The target is the HP domain of human villin-like protein: ATINGGLRREQLMHQAVEDLPEGVDPARREFYLSDSDFQDIFGKSKEEFYSMATWRQRQEKKQLGFF

The starting design is an antibody Fv: VH: EVQLVESGGGLVQPGGSLRLSCAASGFTFSNFAMNWVRQAPGKGLEWVGEIEYYKGRDTTHYAESVKGRFTISRDDSKNSLYLQMNSLKTEDTAVYYCARQHSNRPGFSDAEGGLGPWGQGTTVTVSS VL: DIVMTQTPLSLSVTPGQPASISCKSSQSLLDDNGLNYLNWVLQKPGQSPQRLIYEASNRASGVPDRFSGSGSGTDFTLKISRVEAEDVGVYYCMQDWDPPTFGQGTKLEIK

The site centres on the target's largely helical stretch from Lys46 to Lys61, with acidic Glu47 and Glu48, aromatic Tyr50 and Trp55, and basic Arg56 and Arg58. It also takes in the segment around Arg28 and the terminal Phe67. Antibody residues are labelled heavy or light and numbered sequentially along each chain; unlabelled residues belong to the target. All structures here are predictions, and binding effects are computed from them rather than measured.

## Variant 1

Heavy Tyr53Gln/Tyr54Lys/Arg57Tyr is combined with light Asp98Tyr. Both original tyrosines rest against target Ser51, and heavy Tyr54 also covers Glu47 and Glu48. Heavy Arg57 forms a salt bridge with Glu48, while light Asp98 hydrogen-bonds to Gln59.

The set is predicted to be tolerated, without gain, so the starting design stays. The salt bridges to Glu47 and Glu48 disappear, but heavy Asp58 gains one with Arg56, which may compensate.

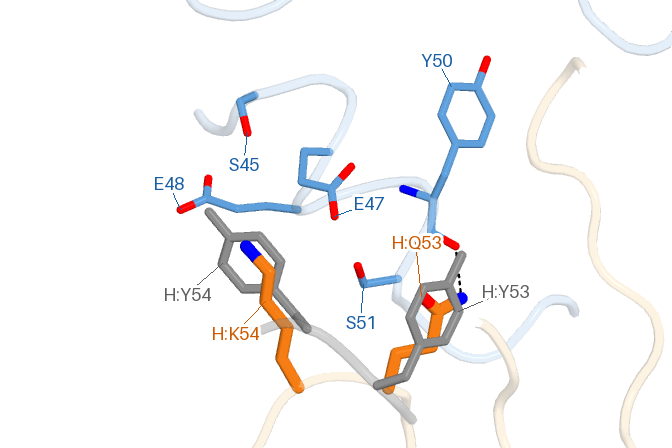
Heavy Tyr53Gln/Tyr54Lys near target Glu47, Glu48 and Ser51, with old side chains gray, new ones orange and target residues blue. Throughout, dashed lines are the polar contacts of just the one model drawn; the description keeps to bonds found in a majority of the models.

## Variant 2

Light Asp32Trp/Asp96Val replaces an aspartate that grazes target Val17 and Phe67 and another whose backbone bonds to Arg58.

This variant is expected to be a weaker binder. The tryptophan spreads over His14, Arg29 and the target's C-terminus, and the valine keeps the backbone bond, but heavy Gln101 loses its hold on Ala53 and Thr54. Extra contact at the edge may not repay a loss at the centre.

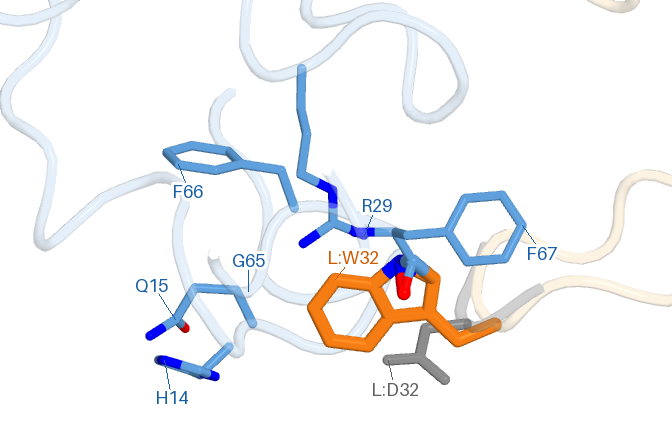
Light Asp32Trp beside target His14, Arg29, Phe66 and Phe67.

## Variant 3

Next comes heavy Glu52Gln/Arg105Tyr. The glutamate forms a salt bridge with target Arg56 and bonds to the Ala53 backbone; the arginine lies against Glu47 and Tyr50.

The pair is predicted to be severely damaging. No reliable binding arrangement emerges, so new contacts cannot be read. Removing the charge that faces Arg56 is a plausible cause, though either mutation could contribute.

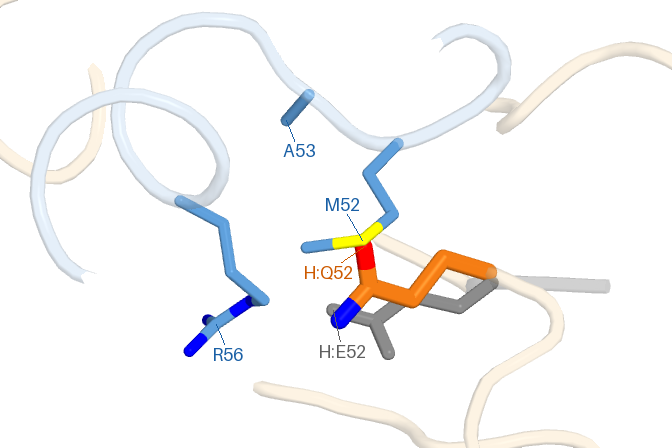
Heavy Glu52Gln near target Met52, Ala53 and Arg56, with the old binder overlaid on the new pose.

## Variant 4

Heavy Glu52Leu changes the same partner of Arg56, while light Asp31Leu/Asp32Asn alters the aspartates beside target Phe67.

A far weaker binder is expected, and its placement is again uncertain. This variant and the previous one both remove heavy Glu52, which suggests, without isolating it, that this acid matters.

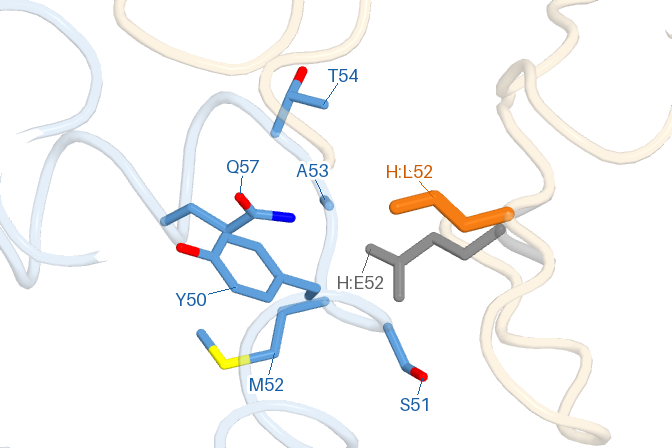
Heavy Glu52Leu near target Met52, Ala53 and Thr54, with the old binder overlaid on the new pose.

## Variant 5

Heavy Tyr53Lys/Arg57Tyr with light Asp98Phe replaces residues that engage the target's Tyr50 backbone, Glu48 and Gln59, respectively.

The combination is predicted to be damaging. None of the new residues makes a firm contact, and heavy Lys55 loses its salt bridge to Glu47. Heavy Asn31 picks up Glu47 and Ser51, apparently too little to make up the difference.

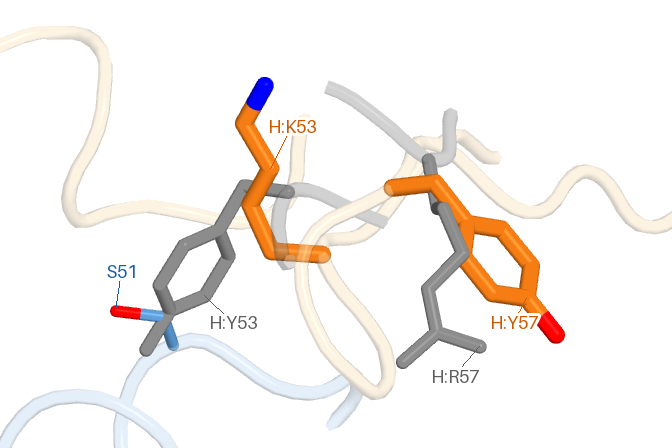
Heavy Tyr53Lys/Arg57Tyr and target Ser51, with the old binder overlaid on the new pose.

## Variant 6

Heavy Tyr53Arg is paired with light Pro99Leu. The tyrosine touches target Ser51 and the Tyr50 backbone, and the proline sits against Trp55.

Predicted to be advantageous, this becomes the best design so far. The pose shifts: heavy Arg53 bonds to Ser51 backbone to backbone, heavy Tyr54 moves onto Met52 and Arg56, and heavy Gln101 gains a hydrogen bond to Thr54. Leucine may fit the Trp55 ring better than proline does, but the mutations' effects cannot be separated.

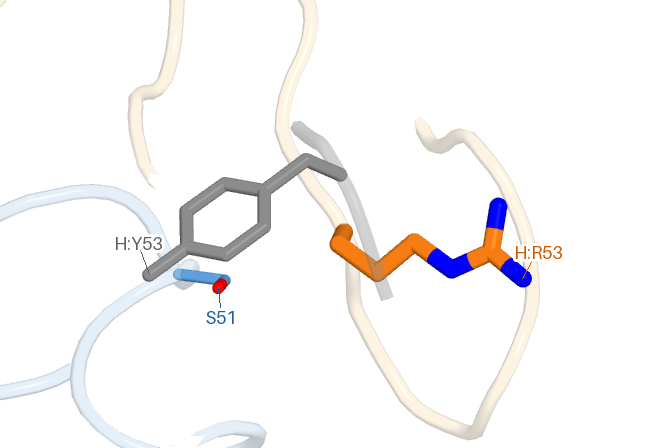
Heavy Tyr53Arg and target Ser51, with the old binder overlaid on the new pose.

## Variant 7

On this new background, heavy Arg53Asp/Arg105Val replaces the arginine bonded to target Ser51 and the one now lying on Phe31 and Tyr50.

The expected result is a slightly weaker binder. Valine keeps both aromatic contacts, but the aspartate lands near Glu48, where repulsion between like charges may explain the dip.

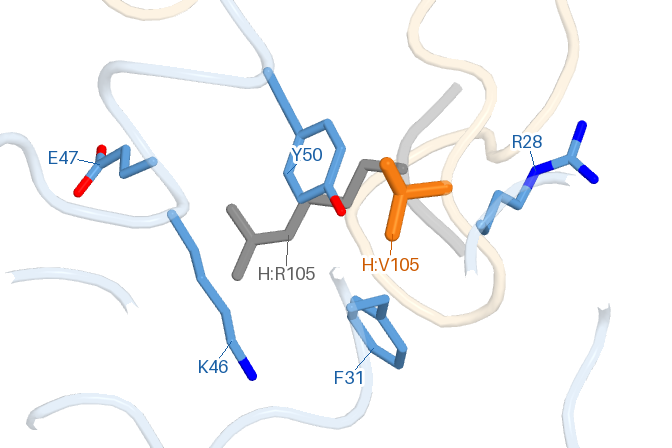
Heavy Arg105Val beside target Phe31 and Tyr50.

## Variant 8

Heavy Gln101Thr/Pro106Met accompanies light Asp98Met. The glutamine hydrogen-bonds to target Thr54, the proline nestles against Arg28 and Phe31, and the aspartate only brushes Trp55.

These mutations are predicted to be highly damaging. The shorter threonine scarcely reaches Thr54, heavy Met106 lies on Lys46, Glu47 and Tyr50, and heavy Glu50 loses its bond to Trp55. Lost reach and lost proline rigidity may together unsettle the centre of the interface.

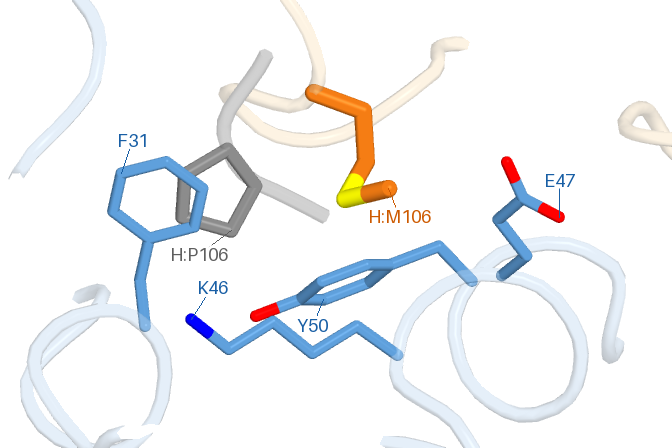
Heavy Pro106Met near target Lys46, Glu47 and Tyr50, with the old binder overlaid on the new pose.

## Variant 9

The mutations are heavy Asn31His/Glu50Tyr/Asn104Gln/Arg105Phe. In order, the old residues skim the Glu47 helix, bond to Trp55, bond to Ala27 and Arg28, and cover Phe31 and Tyr50.

Weaker binding is expected. Every replacement finds a contact, yet heavy Gln104 lacks the backbone-mediated bonds of the asparagine, and bonds to Thr54 are lost elsewhere. The new shapes may disturb a closely spaced polar network.

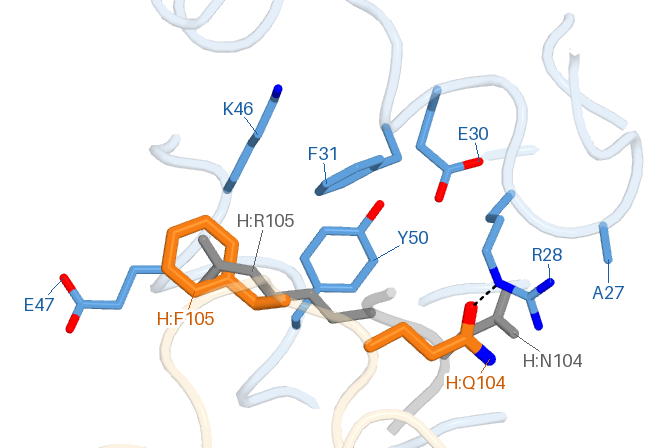
Heavy Asn104Gln/Arg105Phe among target Arg28, Lys46, Glu47 and Tyr50.

## Variant 10

Heavy Arg53Asn, at the Ser51 contact, joins light Asn33Trp/Leu35Met/Trp97Glu. Light Asn33 hydrogen-bonds to target Pro26, Arg29 and Phe67, light Leu35 touches Ala27, and light Trp97 lies along Arg58.

This is expected to be a much weaker binder, and the modelled complex is too uncertain to interpret. Crowding the asparagine's polar niche or removing the aromatic face beside Arg58 could be responsible.

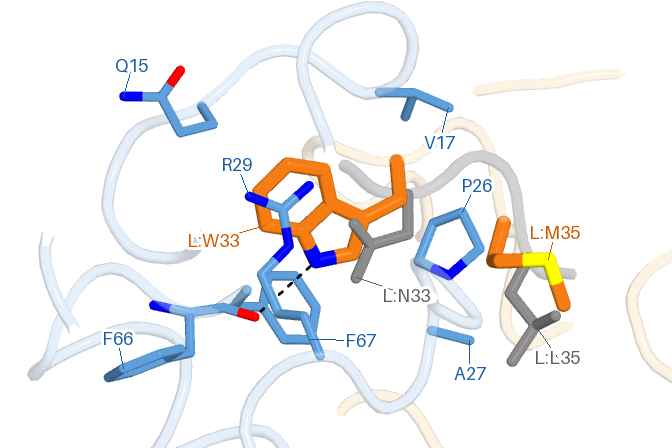
Light Asn33Trp/Leu35Met near target Pro26, Ala27, Arg29 and Phe67.

## Variant 11

Heavy Asn31Ile/Arg57Glu/Arg105Asn changes an asparagine that skims the Glu47 helix, an arginine now without a stable partner, and the arginine on target Phe31 and Tyr50.

The trio is predicted to be advantageous and is carried forward. Heavy Ile31 settles against Glu47, Glu48 and Ser51, while nearby heavy Ala33 bonds to the Ser51 backbone and touches Met52. Heavy Asn105 keeps Tyr50, and heavy Glu57 has no lasting contact. A closer fit around Ser51 plausibly outweighs heavy Glu52 letting go of Met52 and Ala53.

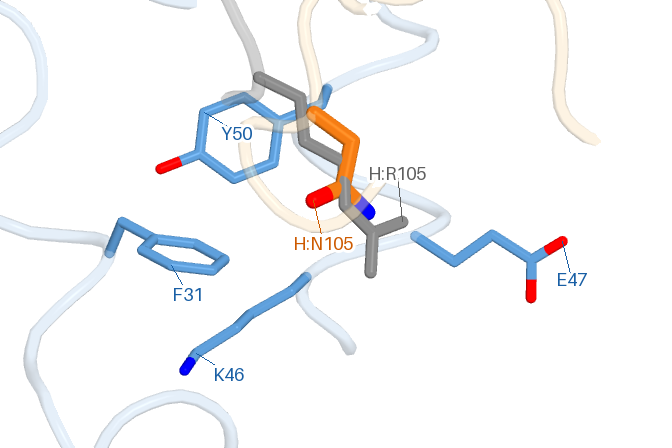
Heavy Arg105Asn near target Phe31 and Tyr50.

## Variant 12

Heavy Tyr54Trp and light Asp32Tyr enlarge a residue resting on target Arg56 and Glu60 and one at the fringe of Val17 and Phe67.

Together they are predicted to be tolerated but bring no advantage, so neither is kept. Tryptophan repeats the old contacts, and light Tyr32 gains Ala16 and Phe67 as light Asp31 releases Phe67, seemingly an even trade.

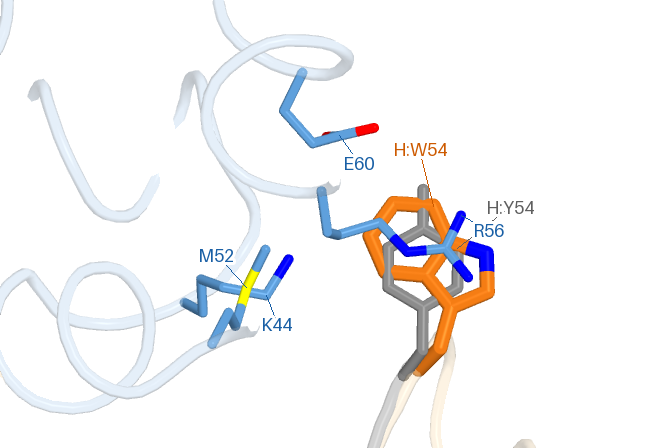
Heavy Tyr54Trp beside target Arg56 and Glu60.

## Variant 13

Heavy Ile31Leu/Asn105Met revisits the isoleucine on target Glu47, Glu48 and Ser51 and the asparagine on Tyr50.

Predicted binding is essentially unchanged, and the best design so far stands. Methionine adds Lys46 and Glu47, and leucine retains Glu47, but heavy Phe32 and heavy Ala33 lose their Ser51 contacts, perhaps cancelling any gain.

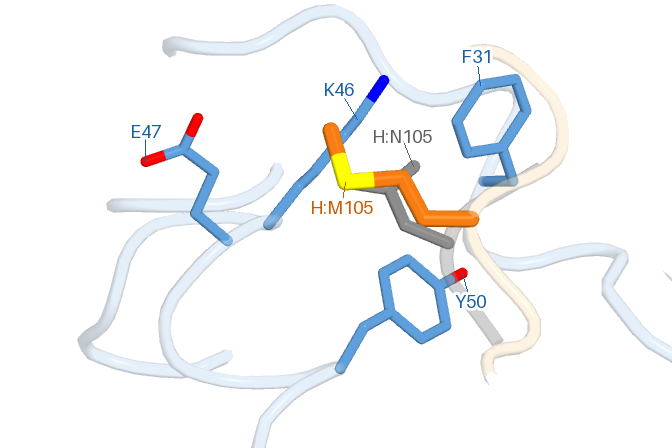
Heavy Asn105Met beside target Lys46, Glu47 and Tyr50.

## Variant 14

Heavy Gln101Glu comes with light Asp32Glu/Ala60Asp/Leu99Phe. The glutamine holds target Met52, Ala53 and Thr54. On the light chain, the aspartate grazes Phe67, the alanine has no stable contact, and the leucine meets Trp55.

The set is predicted to be very damaging, even though light Glu32 gains a salt bridge to Lys62 and light Phe99 stays on Trp55. Heavy Glu101 still bonds to Thr54 but leaves Met52 and Ala53. Burying a charge there may be costly, although the other mutations could share the blame.

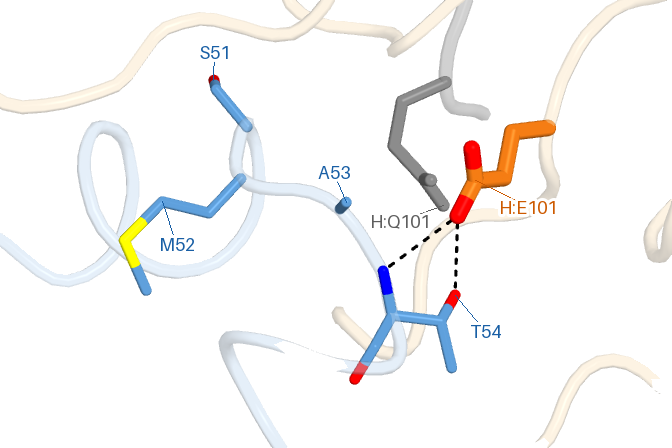
Heavy Gln101Glu near target Met52, Ala53 and Thr54.

## Variant 15

Heavy Arg53Lys/His102Gly/Phe108Leu/Gly113Ser changes residues that now lack stable target contacts, apart from the histidine's faint touch on Tyr50.

The variant is predicted to be slightly advantageous and is kept. The new residues hardly meet the target, and heavy Gln101 loses its bond to the Thr54 backbone, so the contacts do not explain the gain.

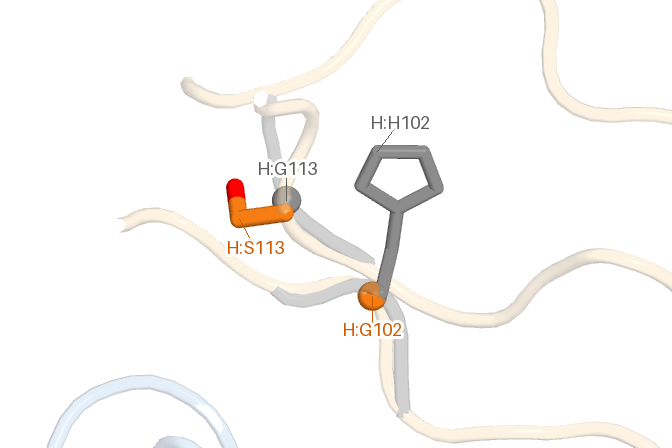
Heavy His102Gly/Gly113Ser, with no target residue close enough to draw.

## The resulting design

The best design overall combines variants 6, 11 and 15: VH: EVQLVESGGGLVQPGGSLRLSCAASGFTFSIFAMNWVRQAPGKGLEWVGEIEKYKGEDTTHYAESVKGRFTISRDDSKNSLYLQMNSLKTEDTAVYYCARQGSNNPGLSDAESGLGPWGQGTTVTVSS VL: DIVMTQTPLSLSVTPGQPASISCKSSQSLLDDNGLNYLNWVLQKPGQSPQRLIYEASNRASGVPDRFSGSGSGTDFTLKISRVEAEDVGVYYCMQDWDLPTFGQGTKLEIK

It carries heavy Asn31Ile/Tyr53Lys/Arg57Glu/His102Gly/Arg105Asn/Phe108Leu/Gly113Ser and light Pro99Leu. Its interface is confidently modelled, and it is expected to be a far stronger binder than the starting design.

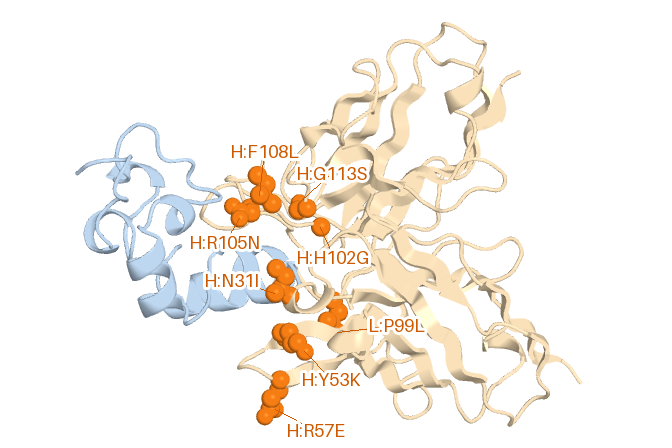
The final complex, with the target pale blue, the binder pale orange and side chains that differ from the start as orange spheres.

## What this target wants

At the centre, the predictions favor an acid at heavy 52 facing target Arg56 and a neutral glutamine at heavy 101 reaching Thr54. Trp55 is best served by a hydrogen-bond acceptor at heavy 50, with heavy His61 and an aliphatic residue at light 99 against its ring. A branched hydrophobic side chain at heavy 31 suits the helix around Ser51.

On the flank, the favored designs keep heavy Asn104 and heavy Pro106 against Arg28, a small polar light Asn33 by Pro26 and Arg29, and aromatic light Trp97 along Arg58. Heavy 54 and heavy 105 accept more variety.

The predictions argue against neutralizing heavy 52, shortening or charging heavy 101, enlarging light 33, or placing an acid at heavy 53 near Glu48. These preferences are inferred from mutations made in groups, but they point the same way: preserve the central polar contacts before adding bulk at the rim.